# Redesigning a nanobody against a nucleotidyltransferase

The target is a nucleotidyltransferase from Pseudomonadota, possibly one domain of the protein: MALRVPQDKLKKLCRRYHIRKLAVFGSAARGELGPRSDVDLMVEFEPNRAPSLWDAPAVDKAFSALFGNRPVDLVPPEVMRNPYRRRTIARDLKVLYEAK

The starting nanobody, numbered sequentially along the chain: EVQLQASGGGLVQAGGSLRLSCAASGSSIYYYIMAWYRQSPGKERELVAKSLWWGTGYADSVKGRFTISNDAAKNTVDLQMNSLKPEDTAVYYCNAVRLRAGRGSDGEDNVWGQGTQVTVSS

The two are predicted to dock like this:
């Protein structure tokens, strides 16, 4: 299934949570989504502008809604410190939003 | 599914320090809200500290004395406990809760490690 998201909603959500860069990887980036497949999102917040820990469920829900209520996992670029994950993630990574 | 192993407990004098470590296997800690809880005899288990990759939180009784930290390379979550008091004596438990718990997942959403005893002598 091809990955398509409402661009206006994507931009508003990223600005709301001070996201500098948002990318998708994994099966969603490869167009291999099944009906219940998760969406893997790599998130970079603007420095010192990340939401509070208490807002984390709301952030997760908002991105889930953007992707048709699919489950989403929000992870930092630091997941690429594992060499085996780095090669796989870098190969599939597709940037959806980048500020400025 | 994630599995947790807590370690680092022991006996320490009041005013001393101790470092607890929670090793995770089966999944990356960055997918979870990681937490340390503690339980003294006859009391309810209470939150000590929690961590998500973009933020941390502490119980008021430990703020300024305890620090939670993640190590992505080792896949561990540590609790550095400084200025220990006898009141900190408890069994300490590591906990992991999937951020998206209850949405579209059939796997384990809330996982506990075995406890590690911390005893602070006066």
């Amino acid at each position: 299934m091809a990955l398509r998201v409402p661009q206006d909603k994507l931009k508003k959500l990223c600005r709301r949570y001070h996201i500098r860069k948002l990318a998708v990887f994994g099966s969603a980036a490869r167009g291999e989504l099944g009906p219940r497949s998760d969406v893997d999102l790599m998130v970079e917040f603007e420095p010192n502008r990340a939401p509070s820990l208490w807002d984390a469920p709301a952030v997760d829900k908002a991105f889930s809604a953007l992707f048709g209520n699919r489950p989403v996992d929000l992870v930092p670029p630091e997941v690429m410190r594992n060499p085996y994950r780095r090669r796989t993630i870098a190969r599939d990574l597709k940037v959806l939003y980048e500020a400025k | 599914e994630v599995q947790l192993q807590a370690s680092g407990g022991g006996l320490v004098q009041a005013g001393g320090s101790l470092r607890l470590s929670c090793a995770a296997s089966g999944s990356s800690i960055y997918y979870y809200i990681m937490a340390w809880y503690r339980q003294s005899p006859g009391k309810e288990r209470e939150l000590v500290a929690k961590s998500l990759w973009w933020g941390t939180g502490y119980a008021d009784s430990v703020k300024g004395r305890f620090t939670i930290s993640n190590d992505a390379a080792k896949n561990t979550v540590d609790l550095q406990m400084n200025s220990l008091k006898p009141e900190d004596t408890a069994v300490y438990y590591c906990n992991a809760v999937r951020l998206r718990a209850g949405r579209g997942s059939d796997g384990e959403d809330n996982v506990w490690g075995q406890g590690t005893q911390v005893t602070v002598s006066s």

Every structure and binding effect described here is computed, not measured.

Round 1. Y30W+R98N brings a large predicted loss. The binder's Y30, in CDR1, rests on the target's P76, E78 and V79, and tryptophan keeps only P76 and V79. In CDR3, neutral asparagine gives up R98's salt bridge to target D73, while the binder's W53 also slips off target V43. Either swap could be responsible.

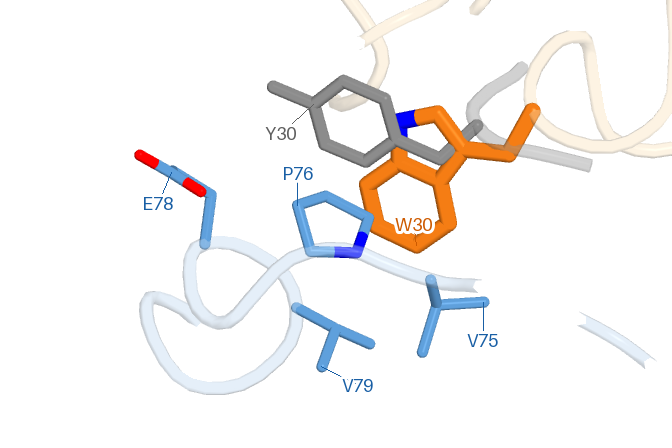
Y30W beside target V75, P76, E78 and V79, with the old side chain in gray, the new one in orange and target residues in blue. Each close-up shows one of several predicted models, with close polar atoms joined by dashes; the text follows the consensus of the predictions, so the two can differ.

Round 2. With Y31Q+R103H, predicted affinity decreases sharply. The binder's Y31 lies against target D73 and V75, but glutamine keeps only D73. In CDR3, histidine loses R103's hydrogen bond to target S64 and finds no stable partner. Both swaps shed contacts, so the cost may be shared.

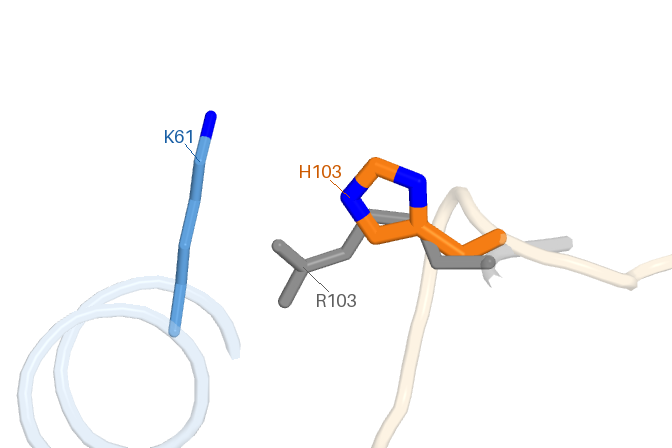
R103H near target K61, with the old binder laid onto the new pose.

Round 3. Y31Q+G104N ranks worse than the starting design. This time Q31 only grazes target D73, and N104 trades glycine's faint contact with target P71 for an equally faint one with R36. The binder's R98 loses its salt bridge to D73, though R103 gains one to target D38. Glutamine again looks like a poor substitute for the ring at position 31, but it is never tested alone.

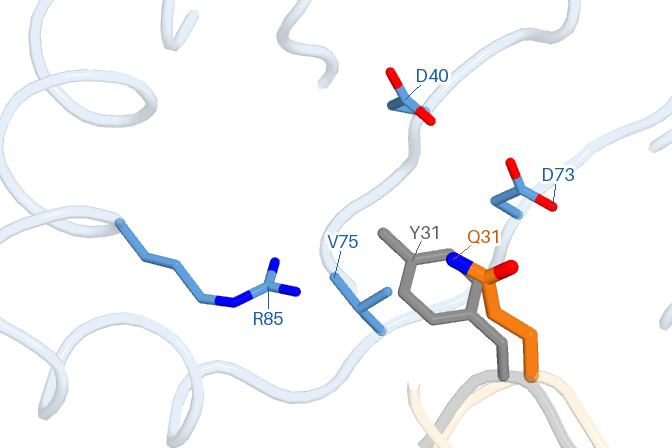
Y31Q with target D40, D73, V75 and R85.

Round 4. Y31F+G104L is predicted to be damaging. Phenylalanine preserves tyrosine's packing on target D73 and V75, leucine makes no lasting contact, and the binder's A101 newly touches target D60. These contacts do not explain the loss. The missing hydroxyl might matter, or a bulky leucine might hinder CDR3 where glycine left it free.

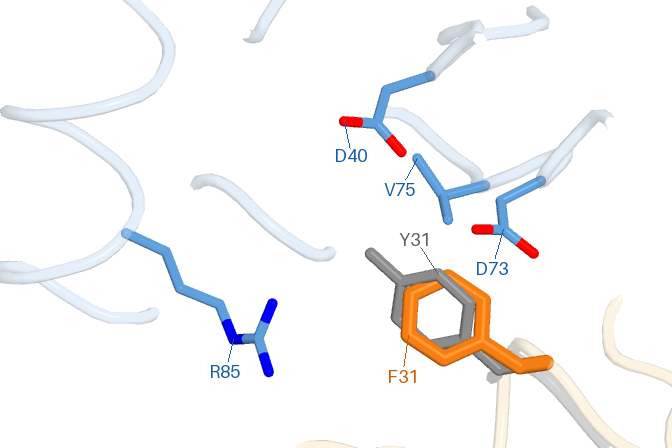
Y31F with target D40, D73, V75 and R85.

Round 5. Y30D+K50W ranks far worse, and the binder can no longer be placed reliably on the target. Aspartate puts a negative charge where Y30 touched target P76, V79 and the acidic E78. Tryptophan adds bulk in CDR2, where K50 lay against target L53. Repulsion and crowding are both plausible, but neither can be checked without a trustworthy structure.

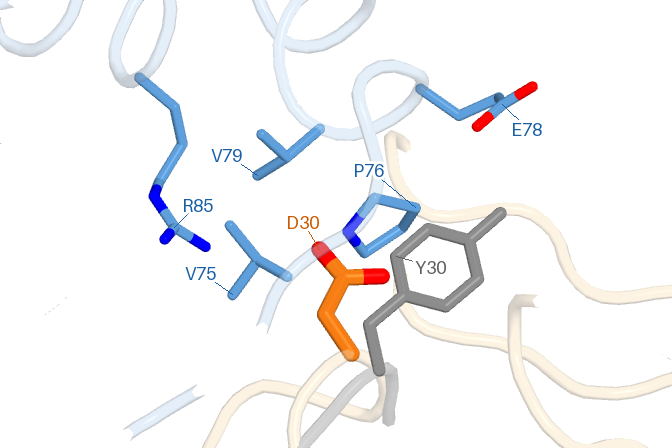
Y30D with target V75, P76, E78, V79 and R85.

Round 6. Predicted affinity decreases steeply with L99P+R100A. In CDR3, L99 packs against target A56 and D60, whereas proline just brushes D60 and may also constrain the loop. Alanine gives up R100's salt bridges to target D38 and D73 and its contact with P71. The binder's R103 takes over both bridges, which suggests that this acidic patch attracts arginine, but that does not rescue the design.

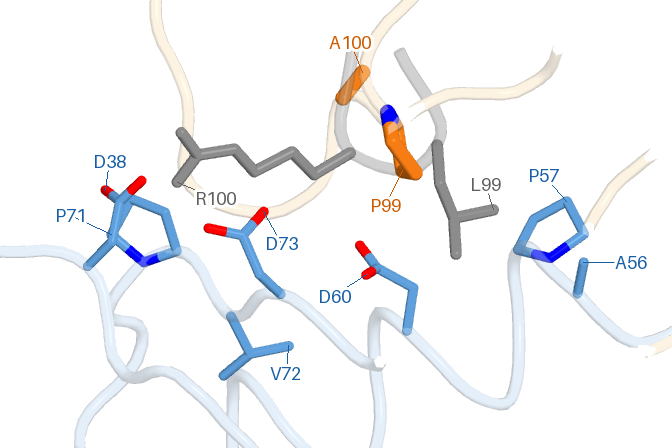
L99P+R100A with target D38, A56, P57, D60, P71, V72 and D73.

Round 7. K50R+G104S is predicted to be tolerated, with no real change in rank. Arginine keeps lysine's length, charge and contact with target L53, and also reaches the target's W54. Serine makes no stable contact, but glycine had little to lose. These conservative swaps appear to fit without adding much, so the starting design stays.

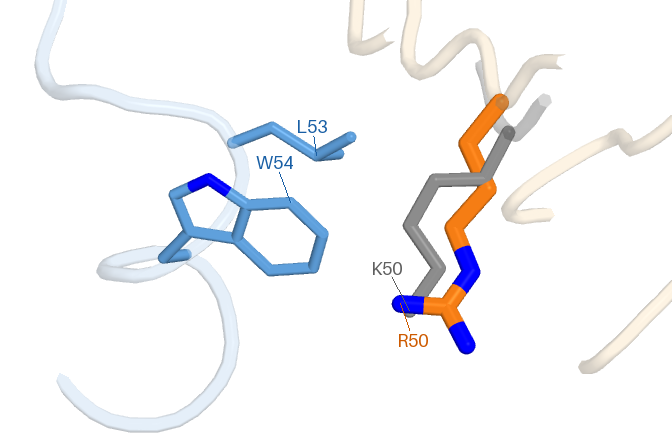
K50R beside target L53 and W54.

Round 8. Y30R+L99N produces a large predicted loss and leaves the binding geometry uncertain. Arginine replaces the ring that covered target P76, E78 and V79, and asparagine replaces the leucine against target A56 and D60. Making both sites more polar probably sacrifices useful nonpolar packing, though their effects cannot be separated.

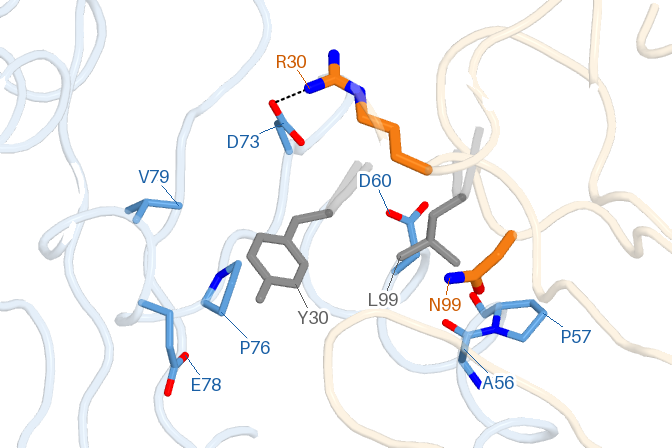
Y30R+L99N with target A56, P57, D60, D73, P76, E78 and V79.

Round 9. Y30F+R103K leaves predicted affinity about the same and is not kept. Phenylalanine covers target P76, E78 and V79 as tyrosine did, so the hydroxyl seems dispensable. Lysine loses R103's hydrogen bond to target S64 but stays positive. That bond therefore looks inessential, and its loss is unlikely to explain round 2 by itself.

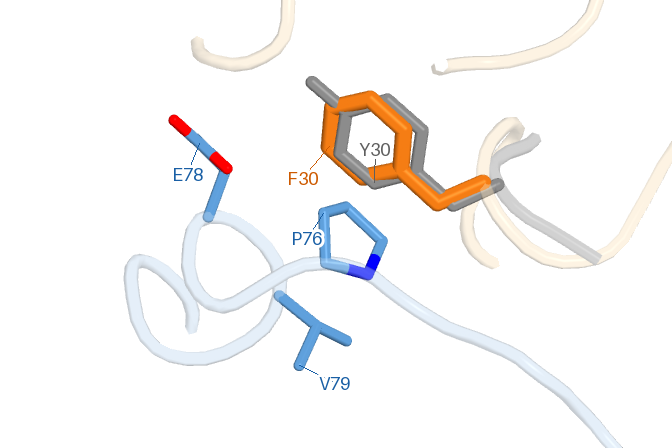
Y30F against target P76, E78 and V79.

Round 10. R100S+A101S gives a predicted loss. The binder's S101 makes side-chain and backbone hydrogen bonds with target D60 and packs against D60 and K61, where alanine had no regular partner. However, S100 merely grazes D60, abandoning arginine's contacts with target D38, P71 and D73. R103 again inherits the salt bridges, yet the new contacts apparently fail to repay the missing arginine.

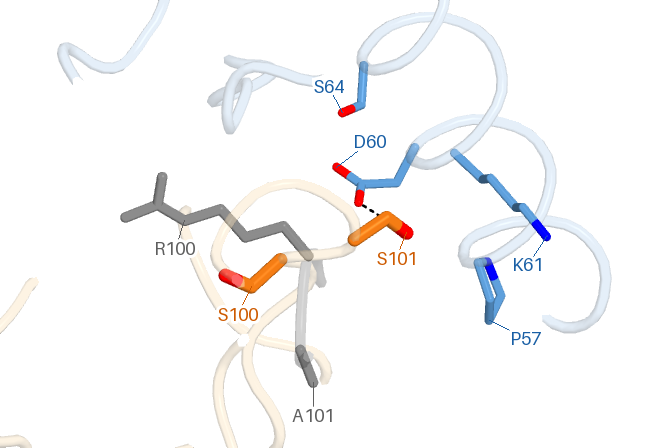
R100S+A101S with target P57, D60, K61 and S64, the old binder laid onto the new pose.

Round 11. R98Y+R100Y is predicted to be severely damaging, and no dependable binding arrangement emerges. Both CDR3 arginines formed salt bridges to target D73, and R100 also paired with D38. Tyrosines are bulky and uncharged, so they plausibly leave this acidic patch without its complement.

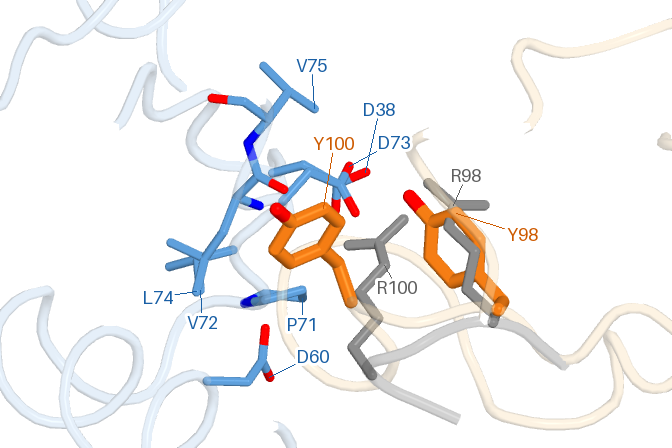
R98Y+R100Y with target D38, D60, P71, V72, D73, L74 and V75, the variant laid onto the earlier design's pose.

Round 12. Predicted affinity increases with L52I+S105G. In CDR2, isoleucine packs against target L53 just as leucine did, and CDR3 position 105 has no steady partner before or after. The contacts leave the gain unexplained, though a snugger hydrophobic fit or a freer loop could contribute. Both swaps are carried forward into the best design so far.

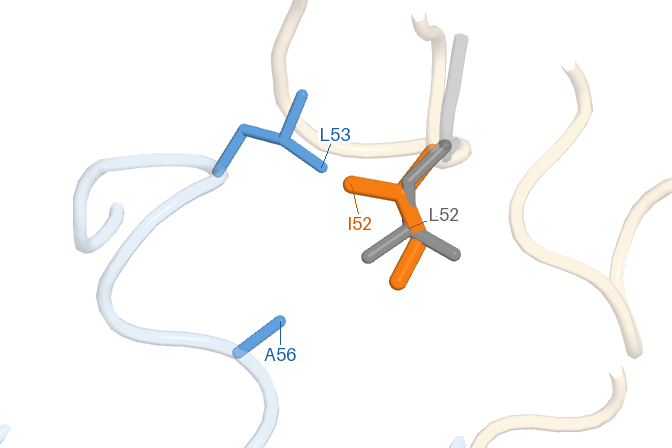
L52I beside target L53 and A56.

Round 13. Y31R+G57A ranks better than the best design so far, and both swaps are kept. R31 gives up tyrosine's contact with target V75 but still lies against D73 and now forms a salt bridge with it, which neither glutamine nor phenylalanine could offer. The binder's Y30 shifts from target E78 to V75. In CDR2, alanine packs on the target's W54, which glycine hardly reached. Either the charge pairing or the added methyl group could supply the gain.

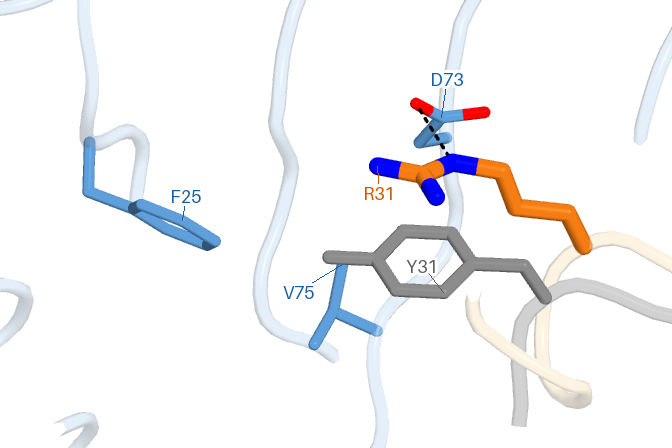
Y31R with target F25, D73 and V75.

Round 14. Y30D+R98Y ranks far worse than the round 13 design, with no reliable placement of the binder. In that design, Y30 covers target V75, P76 and V79, while R98 no longer holds a steady contact. This casts suspicion on aspartate, a poor match for a nonpolar patch flanked by acids. Still, both swaps appeared in earlier heavy losses, and R98 could matter for overall charge or loop shape.

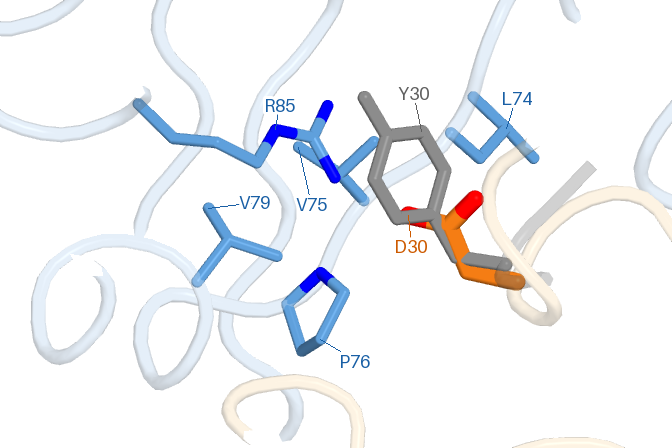
Y30D with target L74, V75, P76, V79 and R85.

Round 15. S28E+W53Y causes a large predicted loss. In CDR1, S28 hydrogen-bonds to target R85, which glutamate scarcely touches despite its complementary charge. In CDR2, W53 nestles among target V43, F45, L74, V75 and P76 and hydrogen-bonds to the L74 backbone. Tyrosine loses both V43 and that bond. The pocket seems to suit tryptophan's larger ring and its NH donor, although the swap at 28 may share the cost.

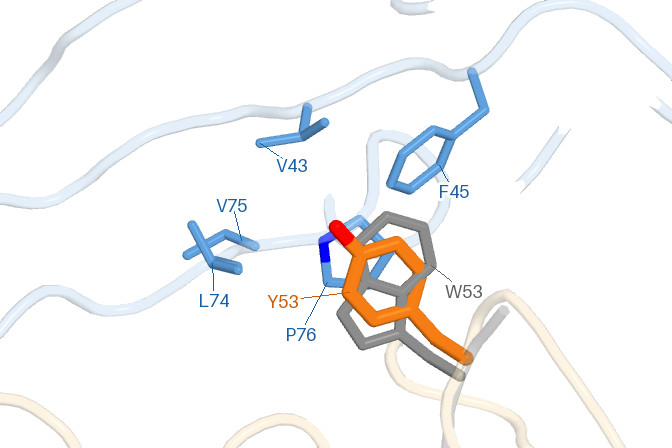
W53Y among target V43, F45, L74, V75 and P76.

Round 16. Y30T+G55A is predicted to be advantageous over the round 13 design, and both swaps are kept. Threonine releases target P76 and V79 but retains V75 and hydrogen-bonds to D73, so position 30 does not need a ring. In CDR2, alanine packs against target S52 and L53, where glycine only brushed L53. The binder's R31 adds a salt bridge to target D38, while A57 loses the target's W54. The gain may come from either swap or from this resettling.

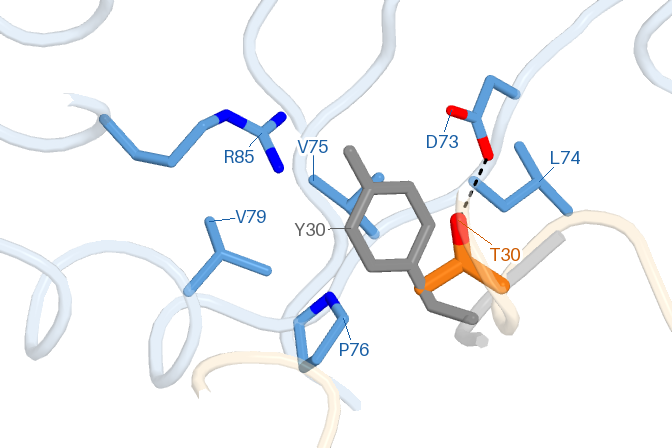
Y30T with target D73, L74, V75, P76, V79 and R85.

The best design overall is the one from round 16, carrying Y30T+Y31R+L52I+G55A+G57A+S105G. It ranks far better than the start, and its interface is predicted with confidence: EVQLQASGGGLVQAGGSLRLSCAASGSSITRYIMAWYRQSPGKERELVAKSIWWATAYADSVKGRFTISNDAAKNTVDLQMNSLKPEDTAVYYCNAVRLRAGRGGDGEDNVWGQGTQVTVSS

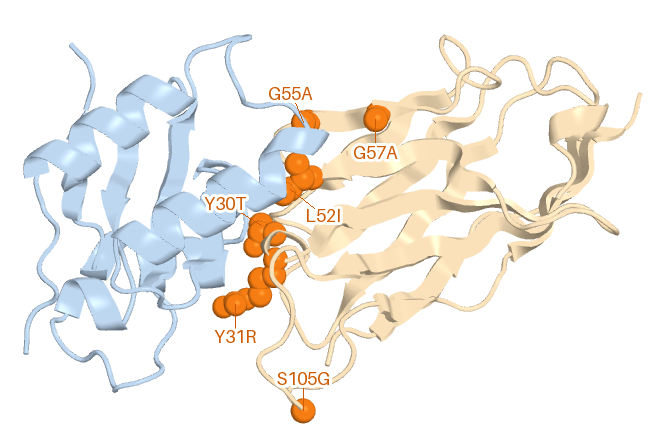
The whole final complex, with the target in pale blue, the binder in pale orange and side chains that differ from the start as orange spheres.

The predictions favor a hydrophobic core built on CDR2. The binder's W53 fills the pocket around target V43, F45 and L74 to P76, and its W54, never swapped here, covers target F45, A50, P51, A56, V59 and L74. Each also hydrogen-bonds to the target's backbone. Around target L53, they favor lysine or arginine at binder position 50, isoleucine at 52 and alanine at 55. In CDR3, a leucine at 99 suits the surface at target A56 and D60.

Beside that core, the predictions favor positive charge facing target D38 and D73. In the final model, the binder's R31 bridges both, while its small, neutral T30 hydrogen-bonds to D73 and touches V75. The binder's R100 now meets target S64 and R103 meets P71. The framework contributes too, with D71 pairing with target R81, and A72 and A73 resting along target P76, V79 and R81.

The changes to avoid are those that accompany predicted losses: a charge or tryptophan at binder position 30, glutamine or phenylalanine at 31, tryptophan at 50, a smaller ring at 53, proline or asparagine at 99, asparagine or leucine at 104, and uncharged replacements for the CDR3 arginines. Since every swap was tested with a partner, these preferences are inferred from pairs.